Mutating a minibinder against a CdiI immunity protein domain

The target is a CdiI immunity protein domain-containing protein from Gammaproteobacteria.

Target sequence: MTEMKLKYPESEVDFDVSPAYFIGGFDVYDREETLEVHLNTFDPNNEDEFKKIFEECFFNTRKIDALTVDHKVELVRVLKSALDKSDYDFNKILLDDHDECFYMPSEWNIVDPRCFFENIYSLINKRWK

Starting binder sequence: PPSPEERRELEERLAELQARLASLIVELRKAIERGSEIGIEIAQDHMTKTIQLIDHVREKLAQ

Co-folded model of the target and the binder:
């Protein structure tokens, strides 16, 4: 018998996620003339500005609206598990990854990667209460 | 250009990505048959990223 695995909503693709899941909406690969131009107008270190862009690029998307309670619980669990590890390297998640075609907006200078993800954790707990 | 070892690693990666794409094509077809807009969007998003990665690996192999 195969092990039961959580799948994406209405999909047979495994829902294997890490804290990187929360920043996928900021990936500007092949979107430099549109998404990146837009994202570069926001300061990710400003809580009010980040909340606005996180609403736009994460919460207010059809894919996130389709998440079940089980998916949201898993996302909260994954992020909390990483935050509870004092040596978890949040900076590594934010680095451009040429082999995975992943790039954060070019003007974003996230000064405290752990704090950045702590803010995300606060936002998801508030939003998904 | 990649060394023989690097080329073998890239070819293994390419094979893995092609298998992933084949699985996603099946998932897309199933979503279309169900009329699931969300299922279609999810499959297409994953296929787009997988195709990007396939192209990237092919460029490295063609050096």
């Amino acid at each position: 018998m195969t092990e039961m695995k959580l799948k994406y909503p209405e999909s047979e693709v495994d829902f294997d996620v890490s804290p990187a899941y929360f920043i996928g909406g900021f990936d500007v690969y092949d979107r430099e003339e549109t998404l990146e131009v837009h994202l570069n107008t926001f300061d990710p270190n400003n809580e009010d500005e980040f909340k606005k862009i996180f609403e736009e690029c994460f919460f207010n998307t059809r894919k996130i609206d389709a998440l079940t309670v089980d998916h949201k619980v898993e996302l909260v669990r994954v992020l909390k598990s990483a935050l509870d590890k004092s040596d978890y390297d949040f900076n590594k998640i934010l680095l451009d990854d040429h082999d995975e075609c992943f790039y954060m907006p070019s003007e974003w200078n996230i000064v405290d990667p752990r704090c950045f993800f702590e803010n995300i954790y606060s936002l998801i707990n508030k939003r998904w209460k | 250009p990649p060394s023989p070892e690097e080329r073998r690693e890239l070819e293994e990666r390419l094979a893995e990505l092609q298998a992933r794409l084949a699985s996603l094509i099946v998932e897309l077809r199933k979503a279309i048959e169900r009329g699931s807009e969300i299922g279609i969007e999810i499959a297409q998003d994953h296929m787009t990223k997988t195709i990007q990665l396939i192209d990237h690996v092919r460029e490295k192999l063609a050096q």

All structures and effects on binding described here are predicted by computer, and none is measured in a laboratory.

1. With the starting binder as the baseline, what follows from mutating arginine 34 to histidine in its first helix and isoleucine 38 to tryptophan in its second? Result: The design ranks lower. Neither it nor the baseline has a reliable placement on the target, so contacts cannot explain the difference.

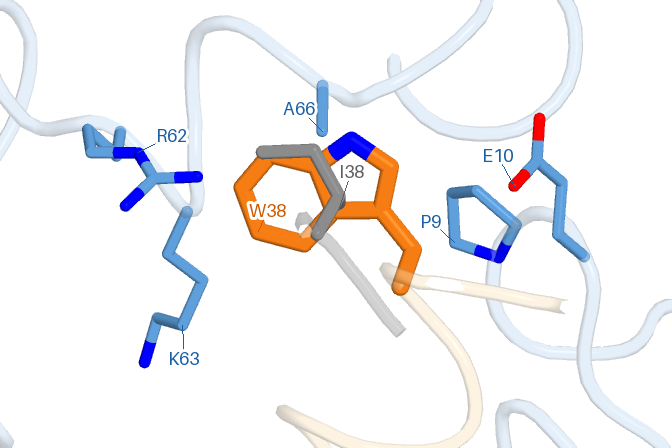
Isoleucine 38 to tryptophan near target Glu10, Arg62 and Lys63, with the old side chain gray, the new one orange and target residues blue. Dashes in these pictures mark polar contacts in a single prediction; the discussion ignores those that don't recur across predictions.

2. What happens when the binder's second helix takes leucine 53 to isoleucine and histidine 56 to tyrosine? Result: The pair is computed to be unfavorable. Position 53 stays hydrophobic and position 56 gains a larger ring, but the binding position remains too uncertain to interpret.

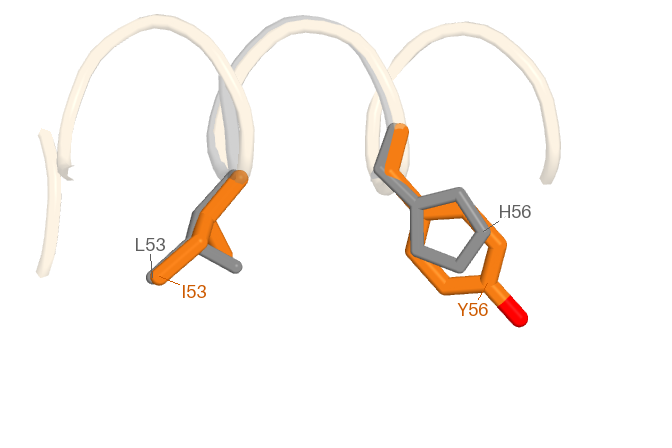
Histidine 56 to tyrosine and leucine 53 to isoleucine, with the old binder laid onto the new pose and no target residue near enough to draw.

3. How does the binder fare with arginine 34 to isoleucine, glutamate 41 to aspartate and histidine 56 to aspartate? Result: It ranks lower, and the starting binder remains the baseline. The mutations make it more negative, but there are still no dependable contacts to account for the outcome.

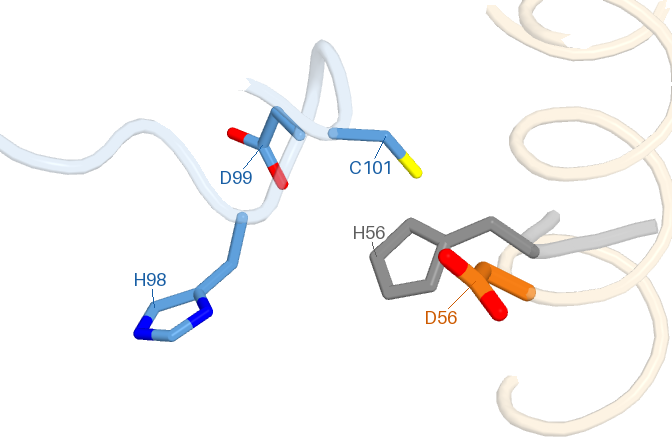
Histidine 56 to aspartate, with target His98, Asp99 and Cys101.

4. What comes of glutamate 12 to alanine in the binder's first helix, with glutamine 52 to histidine and leucine 53 to arginine in the second? Result: The design ranks far higher and becomes the baseline, carrying all three mutations forward. A well-defined complex now appears. Binder His52 rests against target Tyr29 and Cys101, while binder Arg53 lies along target Glu100, forming a salt bridge with it and a hydrogen bond to its backbone. A positive side chain plausibly suits this acidic spot better than leucine. Binder Ala12 makes no lasting contact, though no mutation can be credited separately.

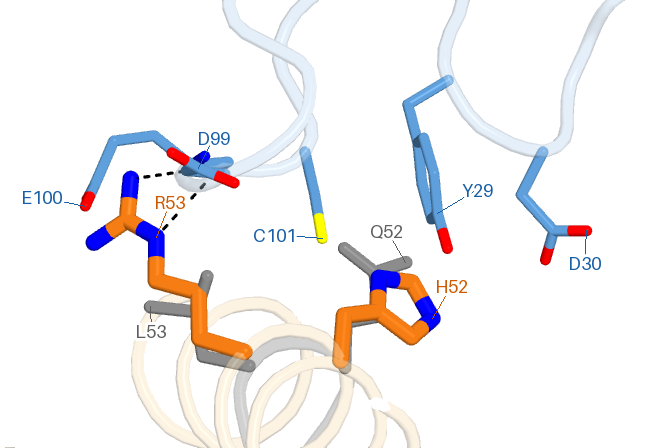
Leucine 53 to arginine and glutamine 52 to histidine, with target Tyr29, Glu100 and Cys101.

5. What is the effect of leucine 24 to alanine, glutamate 27 to lysine and glutamate 41 to alanine in the binder? Result: The combination is computed to be strongly unfavorable, and the placement becomes uncertain. In the baseline, Leu24 only grazes target Val13, whereas Glu27 sits against target Ser11 and Glu12 and hydrogen-bonds to the latter's backbone. Binder Glu41 forms a salt bridge with target Arg62 and leans on target Lys63. Alanine cannot supply that charge pairing, which may be part of the cost.

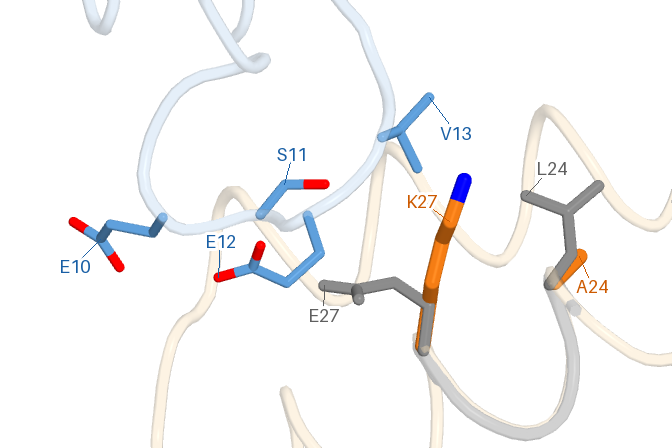
Glutamate 27 to lysine and leucine 24 to alanine, overlaid on the baseline pose beside target Ser11, Glu12 and Val13.

6. Where does the binder rank with glutamate 27 to proline and aspartate 45 to alanine? Result: It ranks far lower, with no trustworthy binding position. The mutations remove the side chain that hydrogen-bonds to the backbone of target Glu12, along with the acid that pairs with target Lys63. Proline also lacks the backbone hydrogen a helix relies on, so it may distort the first helix.

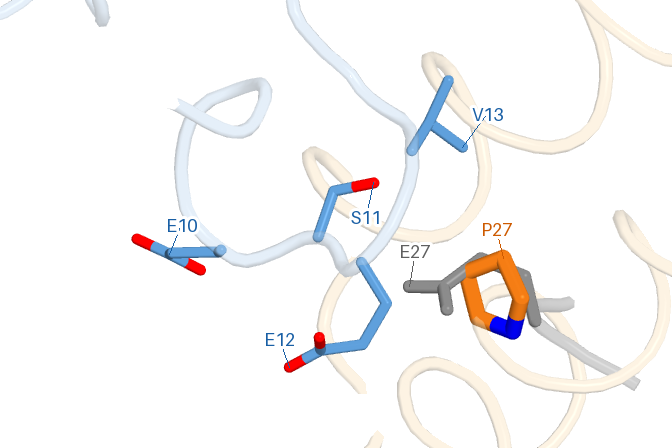
Glutamate 27 to proline, overlaid on the baseline pose beside target Ser11 and Glu12.

7. What do lysine 49 to methionine and arginine 53 to lysine do in the binder's second helix? Result: Together they are computed to be unfavorable. Binder Lys49 forms a salt bridge with target Asp27 and a hydrogen bond to the backbone of target Cys101, while uncharged methionine finds no steady partner. Binder Lys53 keeps the salt bridge and packing with target Glu100 but loses the backbone hydrogen bond. Arginine's broader head may be better at reaching side chain and backbone together.

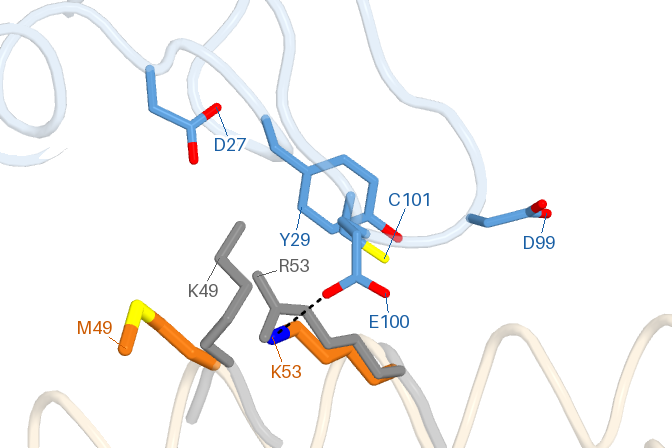
Arginine 53 to lysine and lysine 49 to methionine, with target Asp27, Glu100 and Cys101.

8. How do arginine 34 to histidine and isoleucine 42 to phenylalanine affect the binder? Result: This design ranks lower. The shorter His34 loses arginine's hydrogen bond to the backbone of target Glu10. Binder Ile42 contacts target Tyr8 and Pro9, whereas phenylalanine contacts Tyr8, Ser11 and Val13. Binder Glu41 gains packing against target Arg62, but binder His46 loses its contact with target Tyr8 and Val13, suggesting that the new ring crowds out its neighbor.

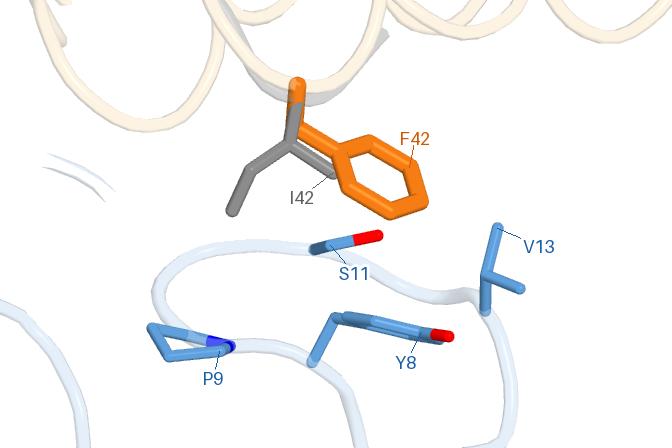
Isoleucine 42 to phenylalanine, with target Tyr8, Pro9, Ser11 and Val13.

9. What if the binder's second helix receives isoleucine 38 to methionine, glutamate 41 to asparagine and lysine 49 to arginine? Result: The design ranks far lower and cannot be placed reliably. Baseline Ile38 nestles among target Glu10, Lys63 and Ala66, where flexible methionine may fit less well. Neutral asparagine cannot keep the salt bridge to target Arg62. Arginine retains the charge that pairs with target Asp27 but changes its geometry. Any of these could contribute.

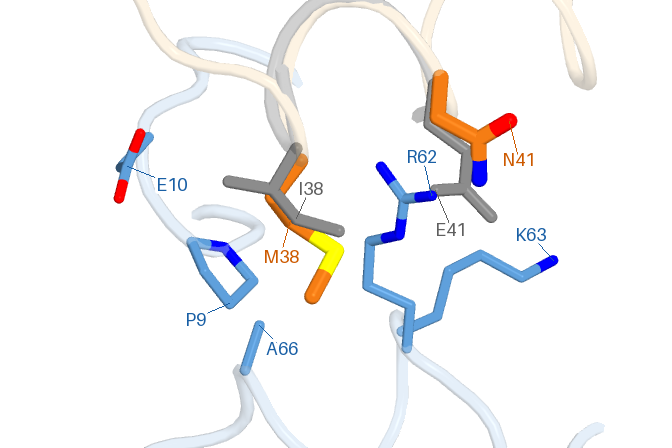
Isoleucine 38 to methionine and glutamate 41 to asparagine, overlaid on the baseline pose beside target Glu10, Arg62, Lys63 and Ala66.

10. What follows from glutamate 9 to arginine in the binder's first helix and histidine 52 to arginine in its second? Result: The pair is computed to be highly unfavorable. Binder position 9 has no persistent target contact in either form. Arg52 still touches target Tyr29 but loses Cys101, and binder Lys49 loses its bonds to target Asp27 and Cys101. A long, positive side chain one helical turn from Lys49 may push it out of place.

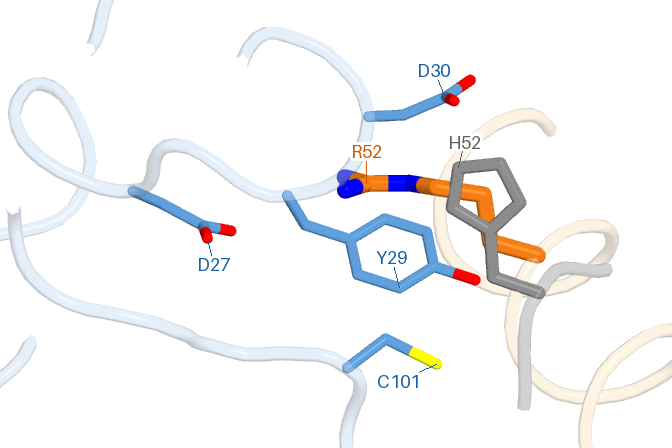
Histidine 52 to arginine, with target Asp27, Tyr29 and Cys101.

11. How does the binder respond to glutamate 37 to aspartate, histidine 46 to valine and arginine 53 to glutamate? Result: It ranks far lower, and its position on the target is no longer clear. Aspartate shortens the acid that pairs with target Arg62, and valine removes the ring lying against target Tyr8 and Val13. Binder Glu53 puts a negative charge where target Glu100 had a positive partner, so repulsion is a likely contributor.

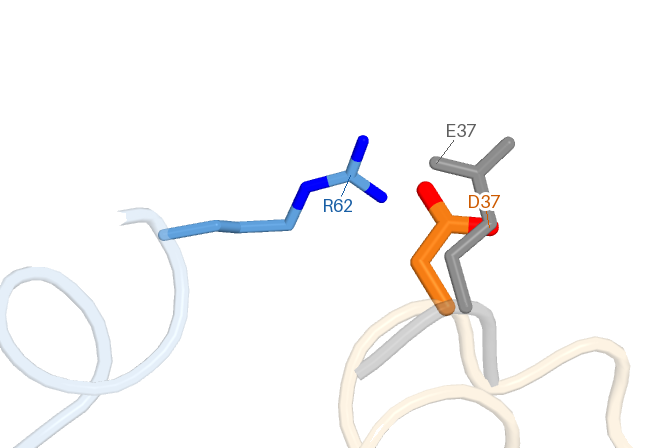
Glutamate 37 to aspartate, overlaid on the baseline pose beside target Arg62.

12. What is predicted for isoleucine 38 to glycine, aspartate 45 to proline and arginine 53 to histidine, all in the binder's second helix? Result: The set is computed to be strongly unfavorable, leaving no dependable complex. Glycine offers no side chain to pack near target Ala66, proline cannot pair with target Lys63, and histidine is a short, mostly neutral partner for target Glu100. Glycine and proline may also destabilize the helix.

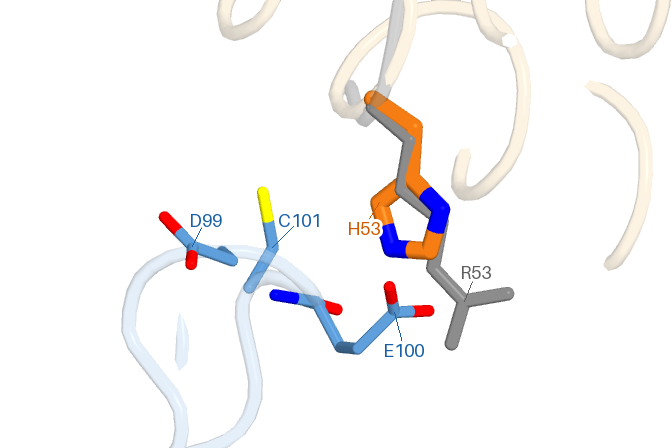
Arginine 53 to histidine, overlaid on the baseline pose beside target Asp99, Glu100 and Cys101.

13. What happens with glutamate 37 to aspartate and histidine 46 to phenylalanine in the binder's second helix? Result: The design ranks higher, and both mutations pass into the new baseline. Phe46 lies against target Tyr8 and Val13 as histidine does, and its nonpolar ring probably suits them better. Binder Glu27 also gains contact with target Val13. Asp37 only brushes target Arg62, so glutamate's salt bridge there appears dispensable, although the two mutations are not tested singly.

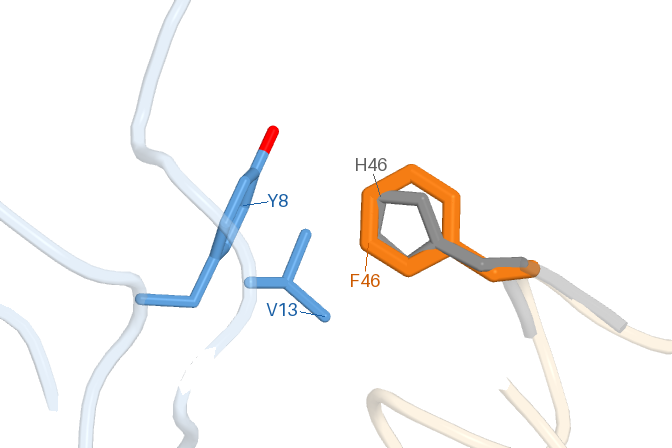
Histidine 46 to phenylalanine, with target Tyr8 and Val13.

14. How does the binder do with lysine 30 to proline, arginine 34 to glutamate and arginine 53 to glutamine? Result: It ranks far lower. Its first helix loses the salt bridge from Lys30 to target Glu12, the hydrogen bond from Arg34 to the backbone of target Glu10, and the packing of Glu27 against target Val13. Binder Gln53 touches target Glu100 and hydrogen-bonds to it, backbone included, but forms no salt bridge. Removing positive charge opposite these acidic residues probably hurts, and proline may bend the helix.

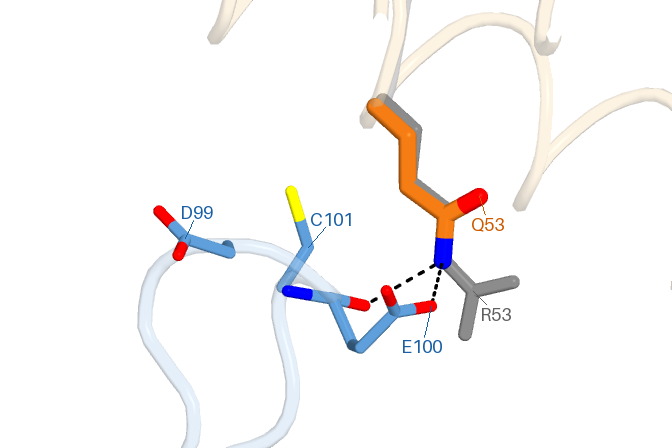
Arginine 53 to glutamine, with target Asp99, Glu100 and Cys101.

15. What comes of isoleucine 38 to tyrosine, phenylalanine 46 to tyrosine and arginine 53 to phenylalanine in the binder? Result: These mutations are computed to be very unfavorable, and the placement becomes unreliable. Tyrosine may be too bulky for the space Ile38 fills among target Glu10, Arg62, Lys63 and Ala66. Binder Tyr46 adds a polar hydroxyl to the ring that meets target Tyr8 and Val13, and Phe53 can offer target Glu100 neither a charge nor a side-chain hydrogen bond.

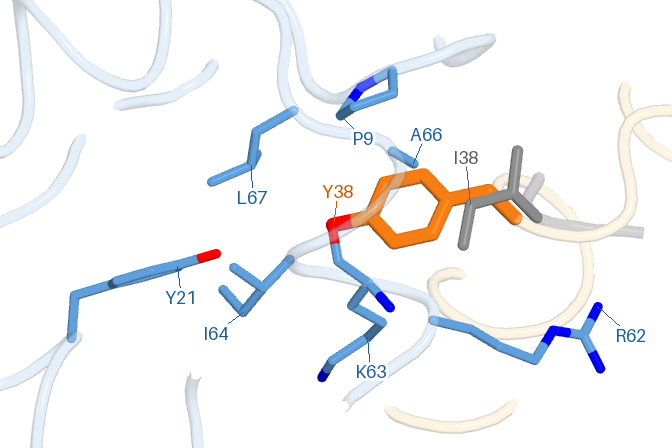
Isoleucine 38 to tyrosine, overlaid on the baseline pose beside target Arg62, Lys63 and Ala66.

16. What is the effect of arginine 13 to glutamine, aspartate 45 to serine and phenylalanine 46 to methionine in the binder? Result: The design ranks far lower. Gln13 loses arginine's salt bridge to target Glu100, and Ser45 hardly reaches target Lys63, with which aspartate pairs. Met46 still contacts target Tyr8 and Val13. Binder Lys49 gains a hydrogen bond to the backbone of target Glu100, but binder Arg53 loses its own, and binder His52 parts from target Asp30. The lost charge pairs are a plausible cause.

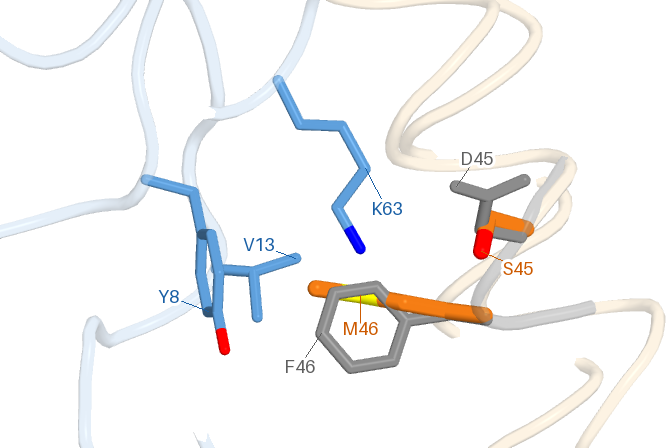
Phenylalanine 46 to methionine and aspartate 45 to serine, with target Tyr8, Val13 and Lys63.

The best binder overall is design 13, which ranks far higher than the start and has a confidently predicted interface. It carries glutamate 12 to alanine, glutamate 37 to aspartate, histidine 46 to phenylalanine, glutamine 52 to histidine and leucine 53 to arginine.

Final binder sequence: PPSPEERRELEARLAELQARLASLIVELRKAIERGSDIGIEIAQDFMTKTIHRIDHVREKLAQ

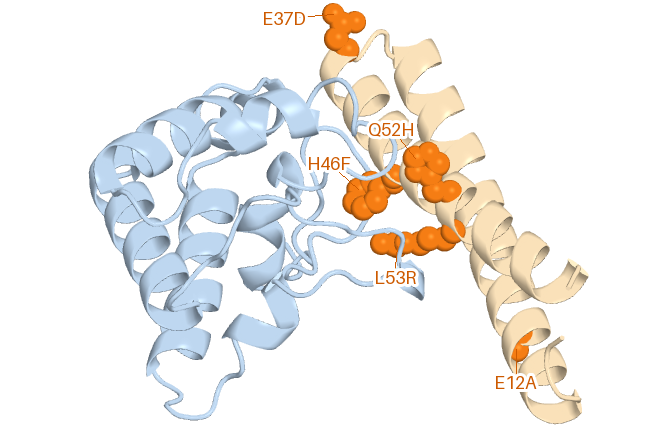
The whole final complex, with the target pale blue, the binder pale orange and side chains that differ from the start as orange spheres.

The predictions favor a binder whose second helix matches the target's charges, though the evidence comes from grouped mutations. Binder Arg53 and Arg13 pair with target Glu100, and binder Lys49 with target Asp27. Binder Glu41 and Asp45 supply acids for target Arg62 and Lys63. Binder Lys60 and His56 also engage target Asp99, but neither is varied in a well-defined complex.

For packing, the predictions favor isoleucine at binder position 38 near target Ala66, isoleucine at 42 against target Tyr8 and Pro9, phenylalanine at 46 against target Tyr8 and Val13, and histidine at 52 against target Tyr29, Asp30 and Cys101. The target loop around Glu10 and Glu12 takes hydrogen bonds from binder Glu27, Arg34 and Ser36, and a salt bridge from binder Lys30.

The predictions argue against removing or reversing these charges, except at binder position 37, where a lost salt bridge is tolerated. They also suggest avoiding large rings at 38 or 42, arginine at 52, and proline or glycine within the binder's helices.